The target was the B12-binding N-terminal domain-containing protein from Alkalibaculum, possibly represented here by a single domain. The site was a largely helical surface, mixing hydrophobic and polar side chains, together with the adjoining C-terminal tail. The binder was a nanobody, numbered sequentially along its chain rather than by an antibody scheme.

Target sequence: MIDYEGFSKALGKLHEEEALRLAHEFINSDPNEEEEKLFMKAAQNGIDTVAEQFEMRKYSVGELIYAKEILSQIMDMILPKMHAVES

Starting nanobody: QVQLVESGGGSVQAGGSLRLSCAASGYTSSIQQMGWFRQAPGKEREGVAALATGDGSTYYADSVKGRFTVSLDNAKNTVYLQMNSLKPEDTALYYCAAAHVVVKGSLHEALYSYWGQGTQVTVSA

Predicted starting complex, target first:
């Protein structure tokens, strides 16, 4: 079972190791297209939390950069194996 | 990976117009927002305009509102920046950027994952 809420929370809290672990579990579960869409929505929800914390000044620009770096590592891991990527 | 290639830069007199293009290739279905940024000599790079690819929402810096229009051709994976009523202050290296997430409101460059090499726009008096 893919833990979308756990991934979103880990990303929003900048818990890098947990976010990477959950992304790895996601992609190794051989997800279908709907599961891929749900995972990407969970990523968006996590980043929305980071953006909210930034607007409230609880996070700074450094946290935005860190969030983007975590997300970039995740995308490098998962995009080559996802169904929505055809060229 | 996503690759972004800008084009359409050049020199124009004040009051003129230019249209910039940014062609995206690679894993483009994963891109949720495209943005335009610019950097003038001796200044920090600043957000100019952005477009969310899902619902077509657009955002503009106050300095370009009413003069610049960002748009997307989904069939070509190409975002455009129509720049009208150009001023010498618009002179800059213009960058296209893409993000895996919607980056609302702030035009904040920190959340964009992919960047083009830039295209020069020069506006003479």

All structures were modelled, and every verdict on binding is a prediction from the modelled interface, not a measurement.

At the start, the binder's CDR3 lay across the target's helices, from Q44 and I47 to L64, S72 and M75. CDR1 met target L79 and P80, and framework residue Q1 hydrogen-bonded to target D76. Each trial mutated the parent sequence, meaning the best design up to that point.

## Trial 1: V101L+V102S+Y112I

This CDR3 combination was predicted to destabilize the complex greatly. Binder V101 had rested against target Q44, I47 and L71, but leucine kept only I47. Serine at 102 lost the backbone hydrogen bond to target Q44, while position 112 remained peripheral. The pose shifted, and no single mutation could be blamed.

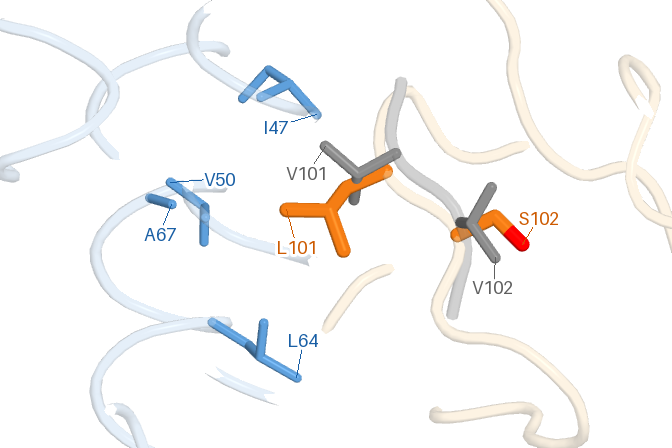
V101L and V102S near target I47, V50, L64 and A67, with the old binder laid onto the new pose, old side chains gray, new ones orange and target residues blue. Each close-up shows one of several predicted models, with close polar atoms joined by dashes; the description keeps to bonds found in a majority of the models.

## Trial 2: V102A

Introducing V102A brought a large decline in predicted binding. Alanine kept the backbone hydrogen bond to target Q44, and the only loss was the bond from binder Q1 to target D76. The contacts explained little, although valine's branched side chain may have helped shape the loop.

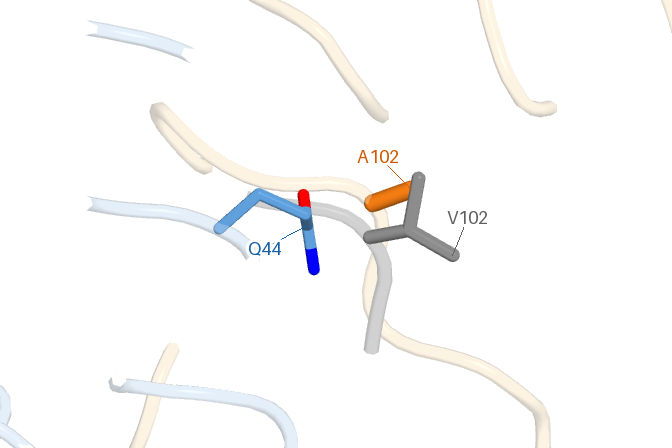
V102A beside target Q44.

## Trial 3: A110G

The A110G variant was expected to bind far more weakly than the parent sequence. Alanine's methyl group had touched target L64, whereas glycine made a backbone hydrogen bond to K68. The pose moved, separating binder V101 from target L71 and binder H108 from target F54. Added flexibility and lost packing probably outweighed the new bond.

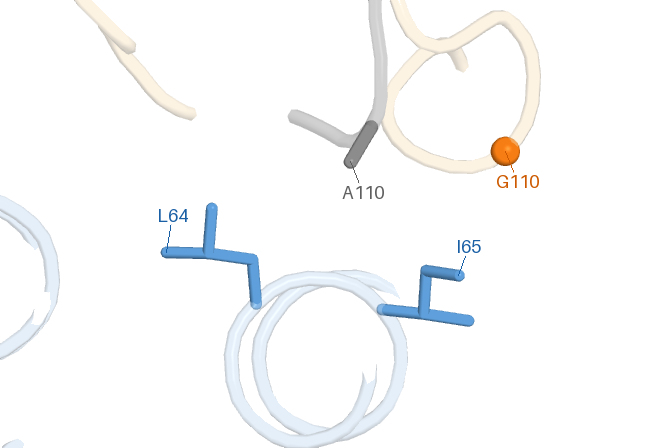
A110G with target L64 and I65.

## Trial 4: Y27T

In CDR1, Y27T left the modelled stability of the complex about unchanged. Tyrosine had lain against target L79 and P80, and the shorter threonine made no lasting contact. The ring apparently contributed little in this parent sequence.

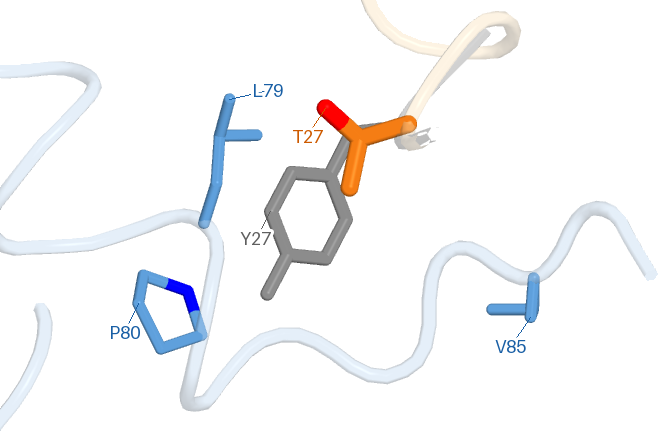
Y27T near target L79, P80 and V85.

## Trial 5: H100N

With H100N came no real shift in predicted binding. Histidine and asparagine both touched target M75, suggesting that these two polar side chains served about equally beside the methionine.

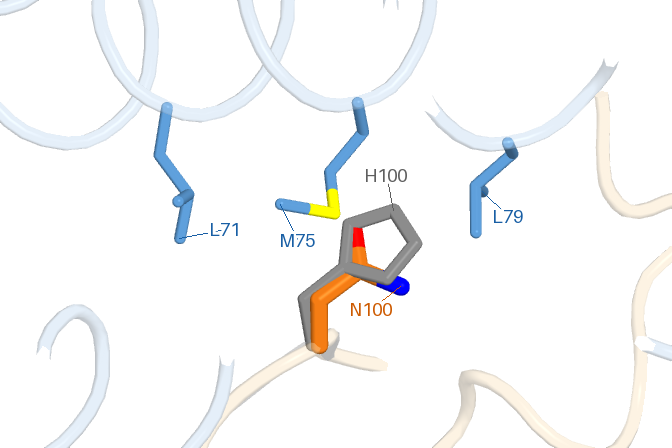
H100N with target L71, M75 and L79.

## Trial 6: Y112E

The Y112E variant was predicted to bind more weakly than the parent sequence. Like tyrosine, glutamate only grazed target K68, and no salt bridge formed. The neighbouring binder S113 lost its hydrogen bond to target S72, so the cost may have been indirect.

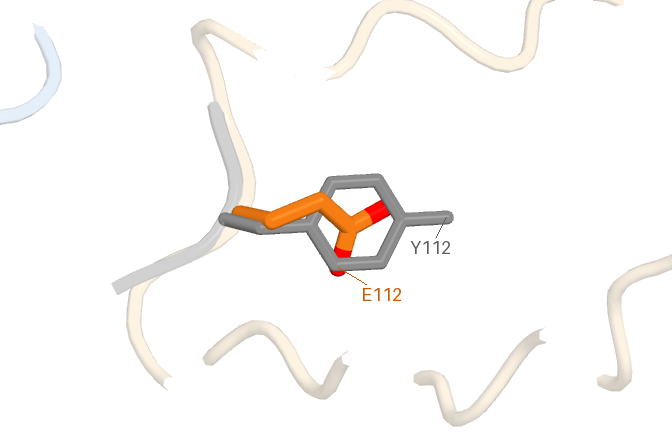
Y112E, with no target residue close enough to be drawn.

## Trial 7: Y27L+H100W+H108Q

This set was predicted to stabilize the complex, and it became the parent sequence. Histidine at 100 had reached only target M75, but tryptophan spanned L71, M75 and L79, a hydrophobic patch well suited to a broad indole ring. Binder L111 also gained target I47.

Other contacts receded. Leucine at 27 kept target L79 without P80, glutamine at 108 kept L64 without F54 or V61, and the bond from binder Q1 to target D76 disappeared. Tryptophan was a plausible source of the gain, but this trial did not isolate it.

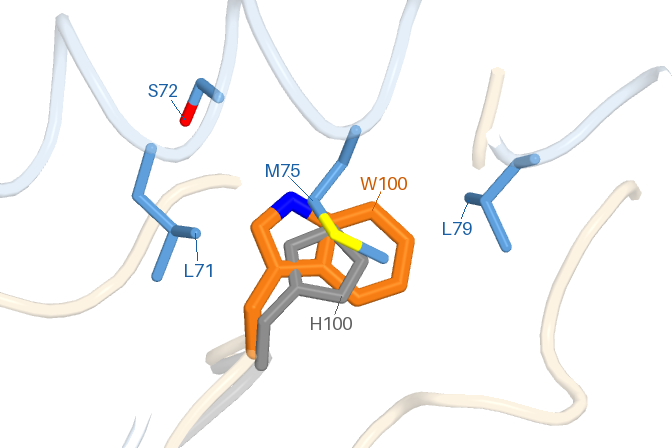
H100W with target L71, S72, M75 and L79.

## Trial 8: S29R+W100N+Y114N

These mutations together produced a steep decline in predicted binding. Arginine at 29, replacing a marginal serine, reached target V85 and hydrogen-bonded to the L79 backbone. However, asparagine at 100 and binder L27 both lacked contact with L79. Position 114 lost its faint contact with target D76, and binder S113 lost its bond to S72. The new CDR1 contacts evidently did not compensate.

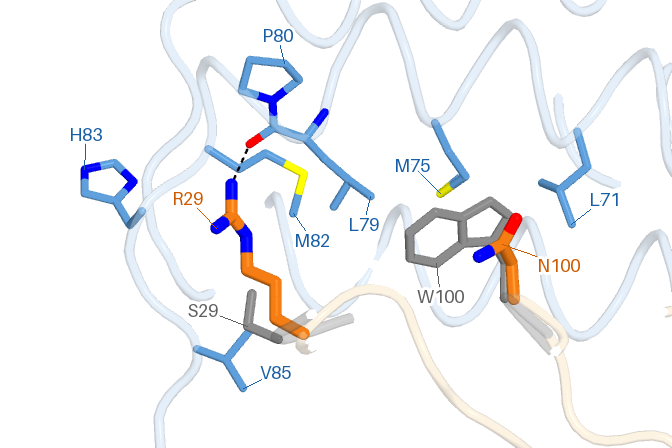
W100N and S29R with target L71, M75, L79 and V85.

## Trial 9: L111W

The L111W variant was expected to bind less well than the parent sequence. Tryptophan retained leucine's contacts with target I47 and L64 and added V50 and A51. The wider contact did not explain the decline, though the rigid ring may have fitted awkwardly between the helices.

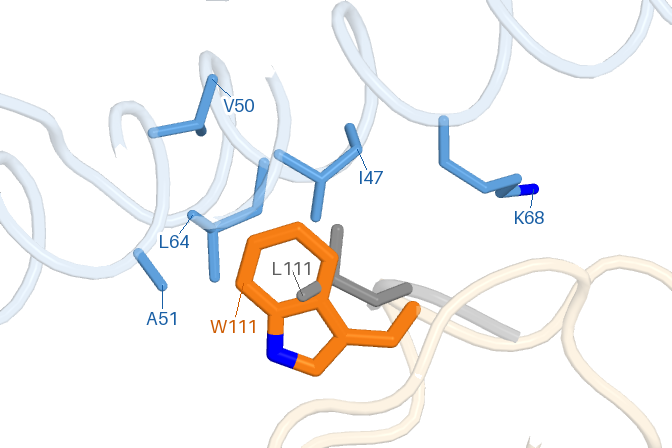
L111W among target I47, V50, A51 and L64.

## Trial 10: S30R+L111N+Y114F

The predicted outcome was a greatly destabilized complex. Where serine at 30 had only brushed the target, arginine formed a salt bridge with E36, bonded to the H83 backbone and touched L79 and V85. Asparagine at 111 gave up leucine's packing against target I47 and L64. Phenylalanine at 114 made no stable contact, and binder S113 again lost S72. The CDR3 losses seemed to dominate.

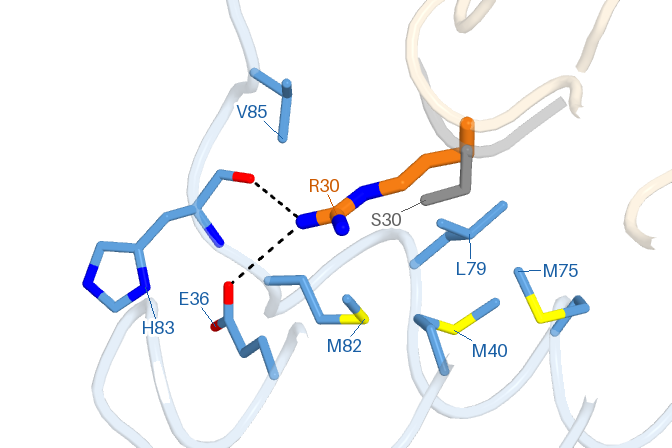
S30R with target E36, L79, H83 and V85.

## Trial 11: W100N+V102P+Q108L

Introducing this trio lowered predicted binding. Asparagine at 100 traded the hydrophobic patch for hydrogen bonds to target S72 and D76. Proline at 102 kept a backbone bond to Q44 and nestled against M40, A43, L71 and M75, while leucine at 108 added F54. In the shifted pose, binder V101 left target Q44 and I47 for L71 and S72. The new arrangement apparently did not repay what it displaced.

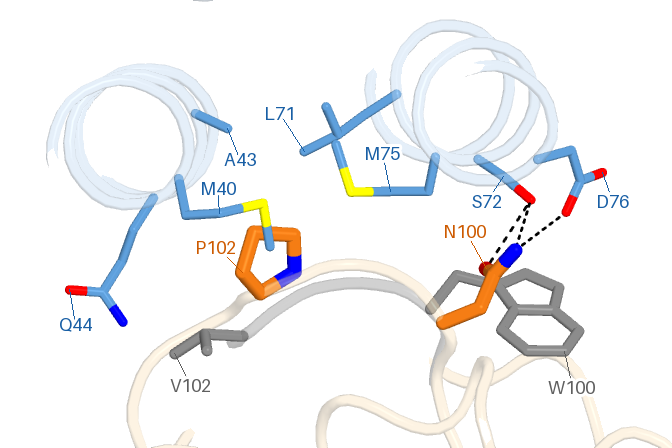
V102P and W100N with target M40, Q44, S72, M75 and D76, with the old binder laid onto the new pose.

## Trial 12: V101S+V102T+S113Q

This variant was expected to bind far more weakly than the parent sequence. Serine at 101 kept target I47 but lost Q44, and threonine at 102 lost the backbone bond to Q44. Glutamine at 113 leaned on K68 instead of bonding to S72. The pose shifted as well, so the damage could not be apportioned.

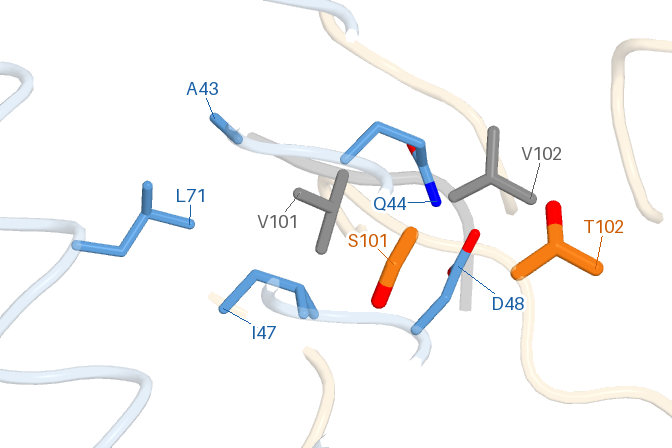
V101S and V102T near target Q44, I47 and L71.

## Trial 13: W100L

W100L was predicted to destabilize the complex severely. Leucine touched only target M75, where tryptophan had also covered L71 and L79, and binder L111 lost target I47. This single mutation suggested that hydrophobicity alone was insufficient and that the breadth of the ring mattered.

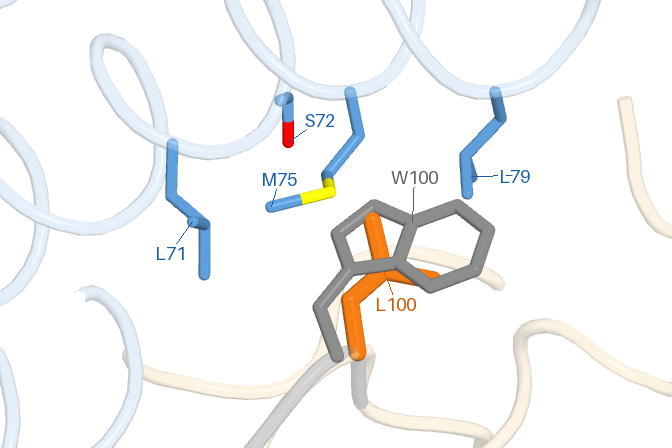
W100L with target L71, M75 and L79.

## Trial 14: V102P

On its own, V102P brought a large drop in predicted binding. Valine had bonded to target Q44 through its backbone, but the variant could not be placed reliably, so its contacts were unknown. The proline packing seen in trial 11 may have depended on the accompanying mutations.

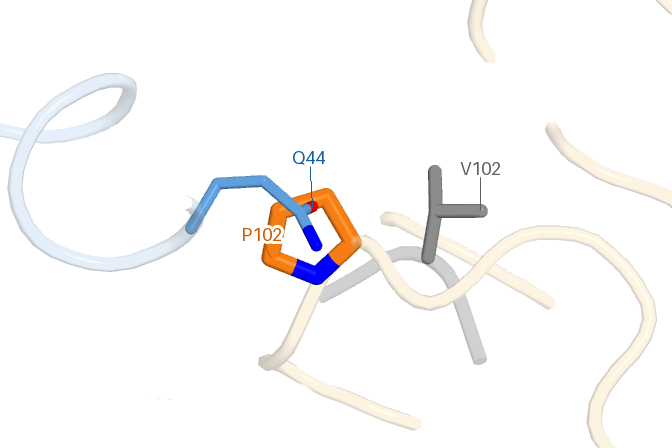
V102P near target Q44, with the variant laid onto the earlier design's pose.

## Trial 15: Y114W

The Y114W variant was predicted to bind much more weakly than the parent sequence. Tyrosine had only skimmed target D76, and tryptophan found no consistent partner. Binder S113 lost its bond to target S72, as in the other variants at 114, hinting that the tyrosine helped position its neighbour.

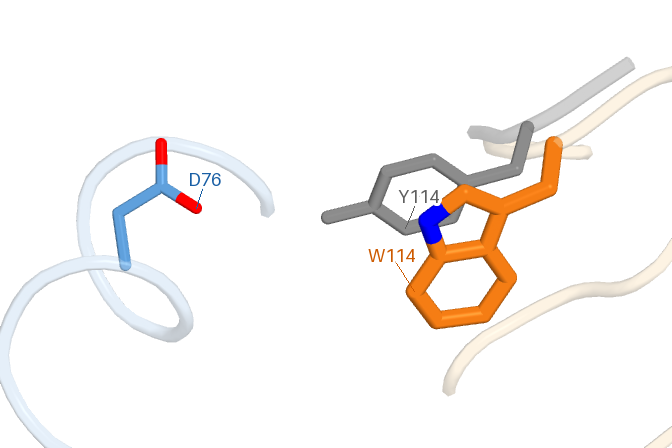
Y114W near target D76.

## Trial 16: L111K

L111K was predicted to destabilize the complex greatly. Leucine had sat against target I47 and L64, and lysine yielded no trustworthy pose. A positive charge would plausibly be unwelcome against that nonpolar surface, especially near target K68.

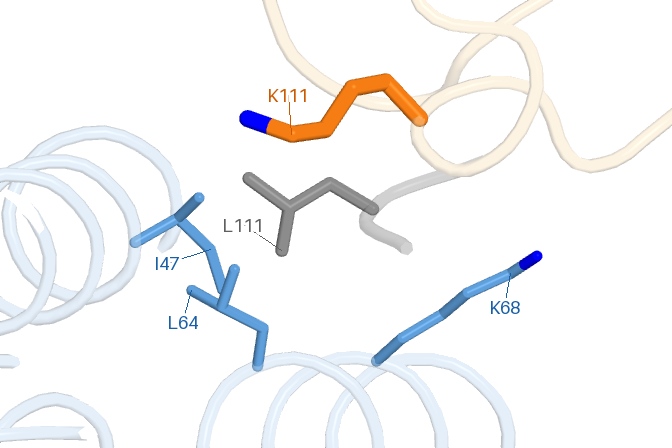
L111K with target I47, L64 and K68.

## Trial 17: S29P+Y112F+S113N

These mutations led to a large fall in predicted binding. Proline at 29 made firmer contact with target A84 than serine had, and phenylalanine at 112 stayed at the fringe of K68. Asparagine at 113 failed to keep the hydrogen bond to S72, and binder L111 lost target I47. Those losses were possible causes, but no mutation was isolated.

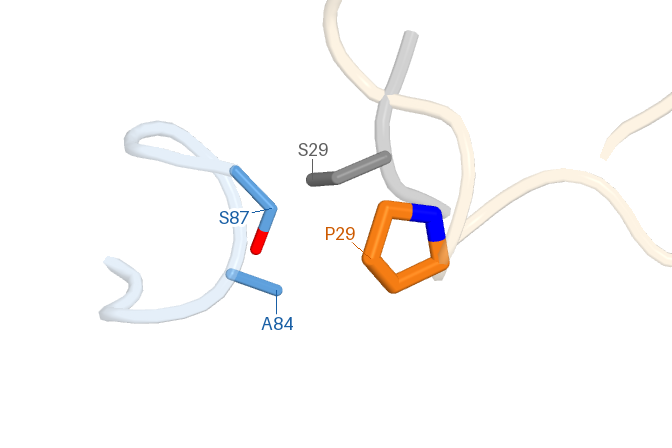
S29P with target A84 and S87.

## Trial 18: L27Y

The L27Y variant was expected to bind more strongly than the parent sequence, and it was carried forward. Leucine had touched only target L79, while the restored tyrosine also reached A84 and E86. The backbone of binder G26 hydrogen-bonded to target S87, as did binder T28. The longer ring seemed to draw the target's tail against CDR1, an arrangement absent from the starting design.

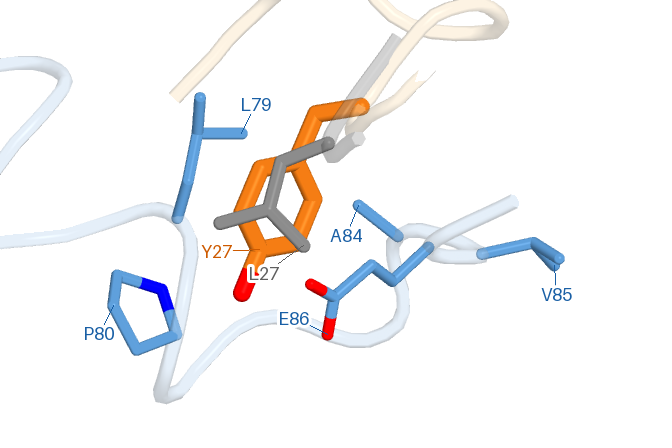
L27Y with target L79, A84 and E86.

## Trial 19: Y27D+S29D+W100Q

This combination was predicted to destabilize the complex heavily. Aspartate at 27 lost tyrosine's contacts, the CDR1 bonds to target S87 vanished, and glutamine at 100 retained only M75. Aspartate at 29 gained packing against V85. Removing both aromatic rings probably drove the decline, perhaps aided by added negative charge near target E86.

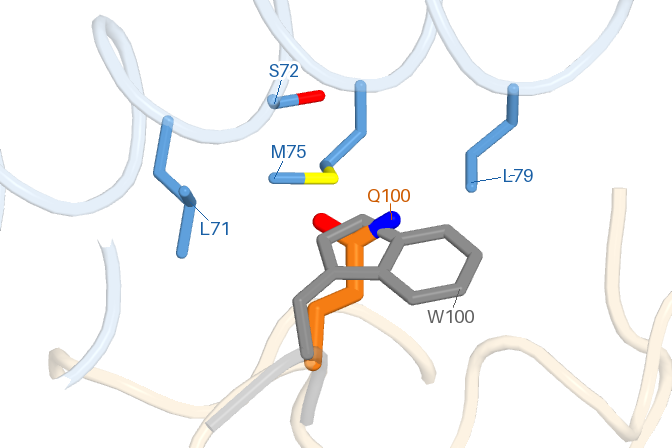
W100Q with target L71, M75 and L79.

## The resulting design

The best design came from trial 18. It differed from the start by H100W+H108Q, and its predicted binding was far better, with a confidently modelled interface.

Final nanobody: QVQLVESGGGSVQAGGSLRLSCAASGYTSSIQQMGWFRQAPGKEREGVAALATGDGSTYYADSVKGRFTVSLDNAKNTVYLQMNSLKPEDTALYYCAAAWVVVKGSLQEALYSYWGQGTQVTVSA

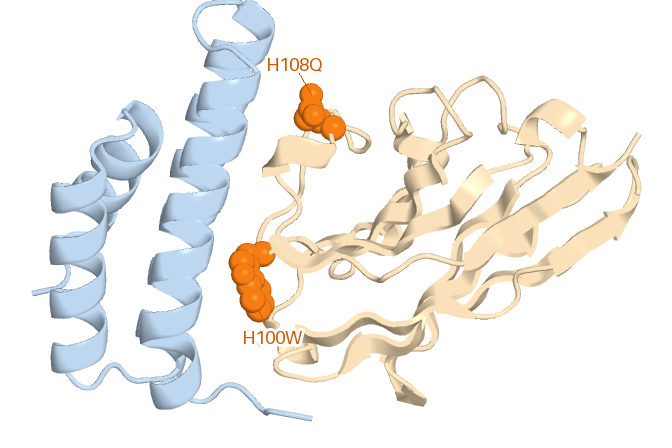
The whole final complex, with the target pale blue, the binder pale orange and the side chains that differ from the start as orange spheres.

## What the target wants

The predictions favored a broad aromatic side chain at binder position 100, with tryptophan covering target L71, M75 and L79. Alongside it they favored tyrosine at 27, reaching the target's tail while binder G26 and T28 bonded to S87.

Elsewhere in CDR3, they favored modest nonpolar side chains: V101 against target Q44, I47 and L71, V102 with its backbone bonded to Q44, A110 against L64, and L111 against I47 and L64. Binder S113 supplied a short hydrogen-bonding group for target S72. The final model also had binder Q108 touching target L64 and binder K104 in a salt bridge with target D48, though neither was tested alone.

The predictions disfavored smaller side chains in place of W100, alanine or proline at 102, glycine at 110, and bulk or charge at 111. Binder Y112 and Y114 were best left in place despite scarcely contacting the target. New contacts did not raise predicted binding when they came with a shifted pose or the loss of the S72 hydrogen bond.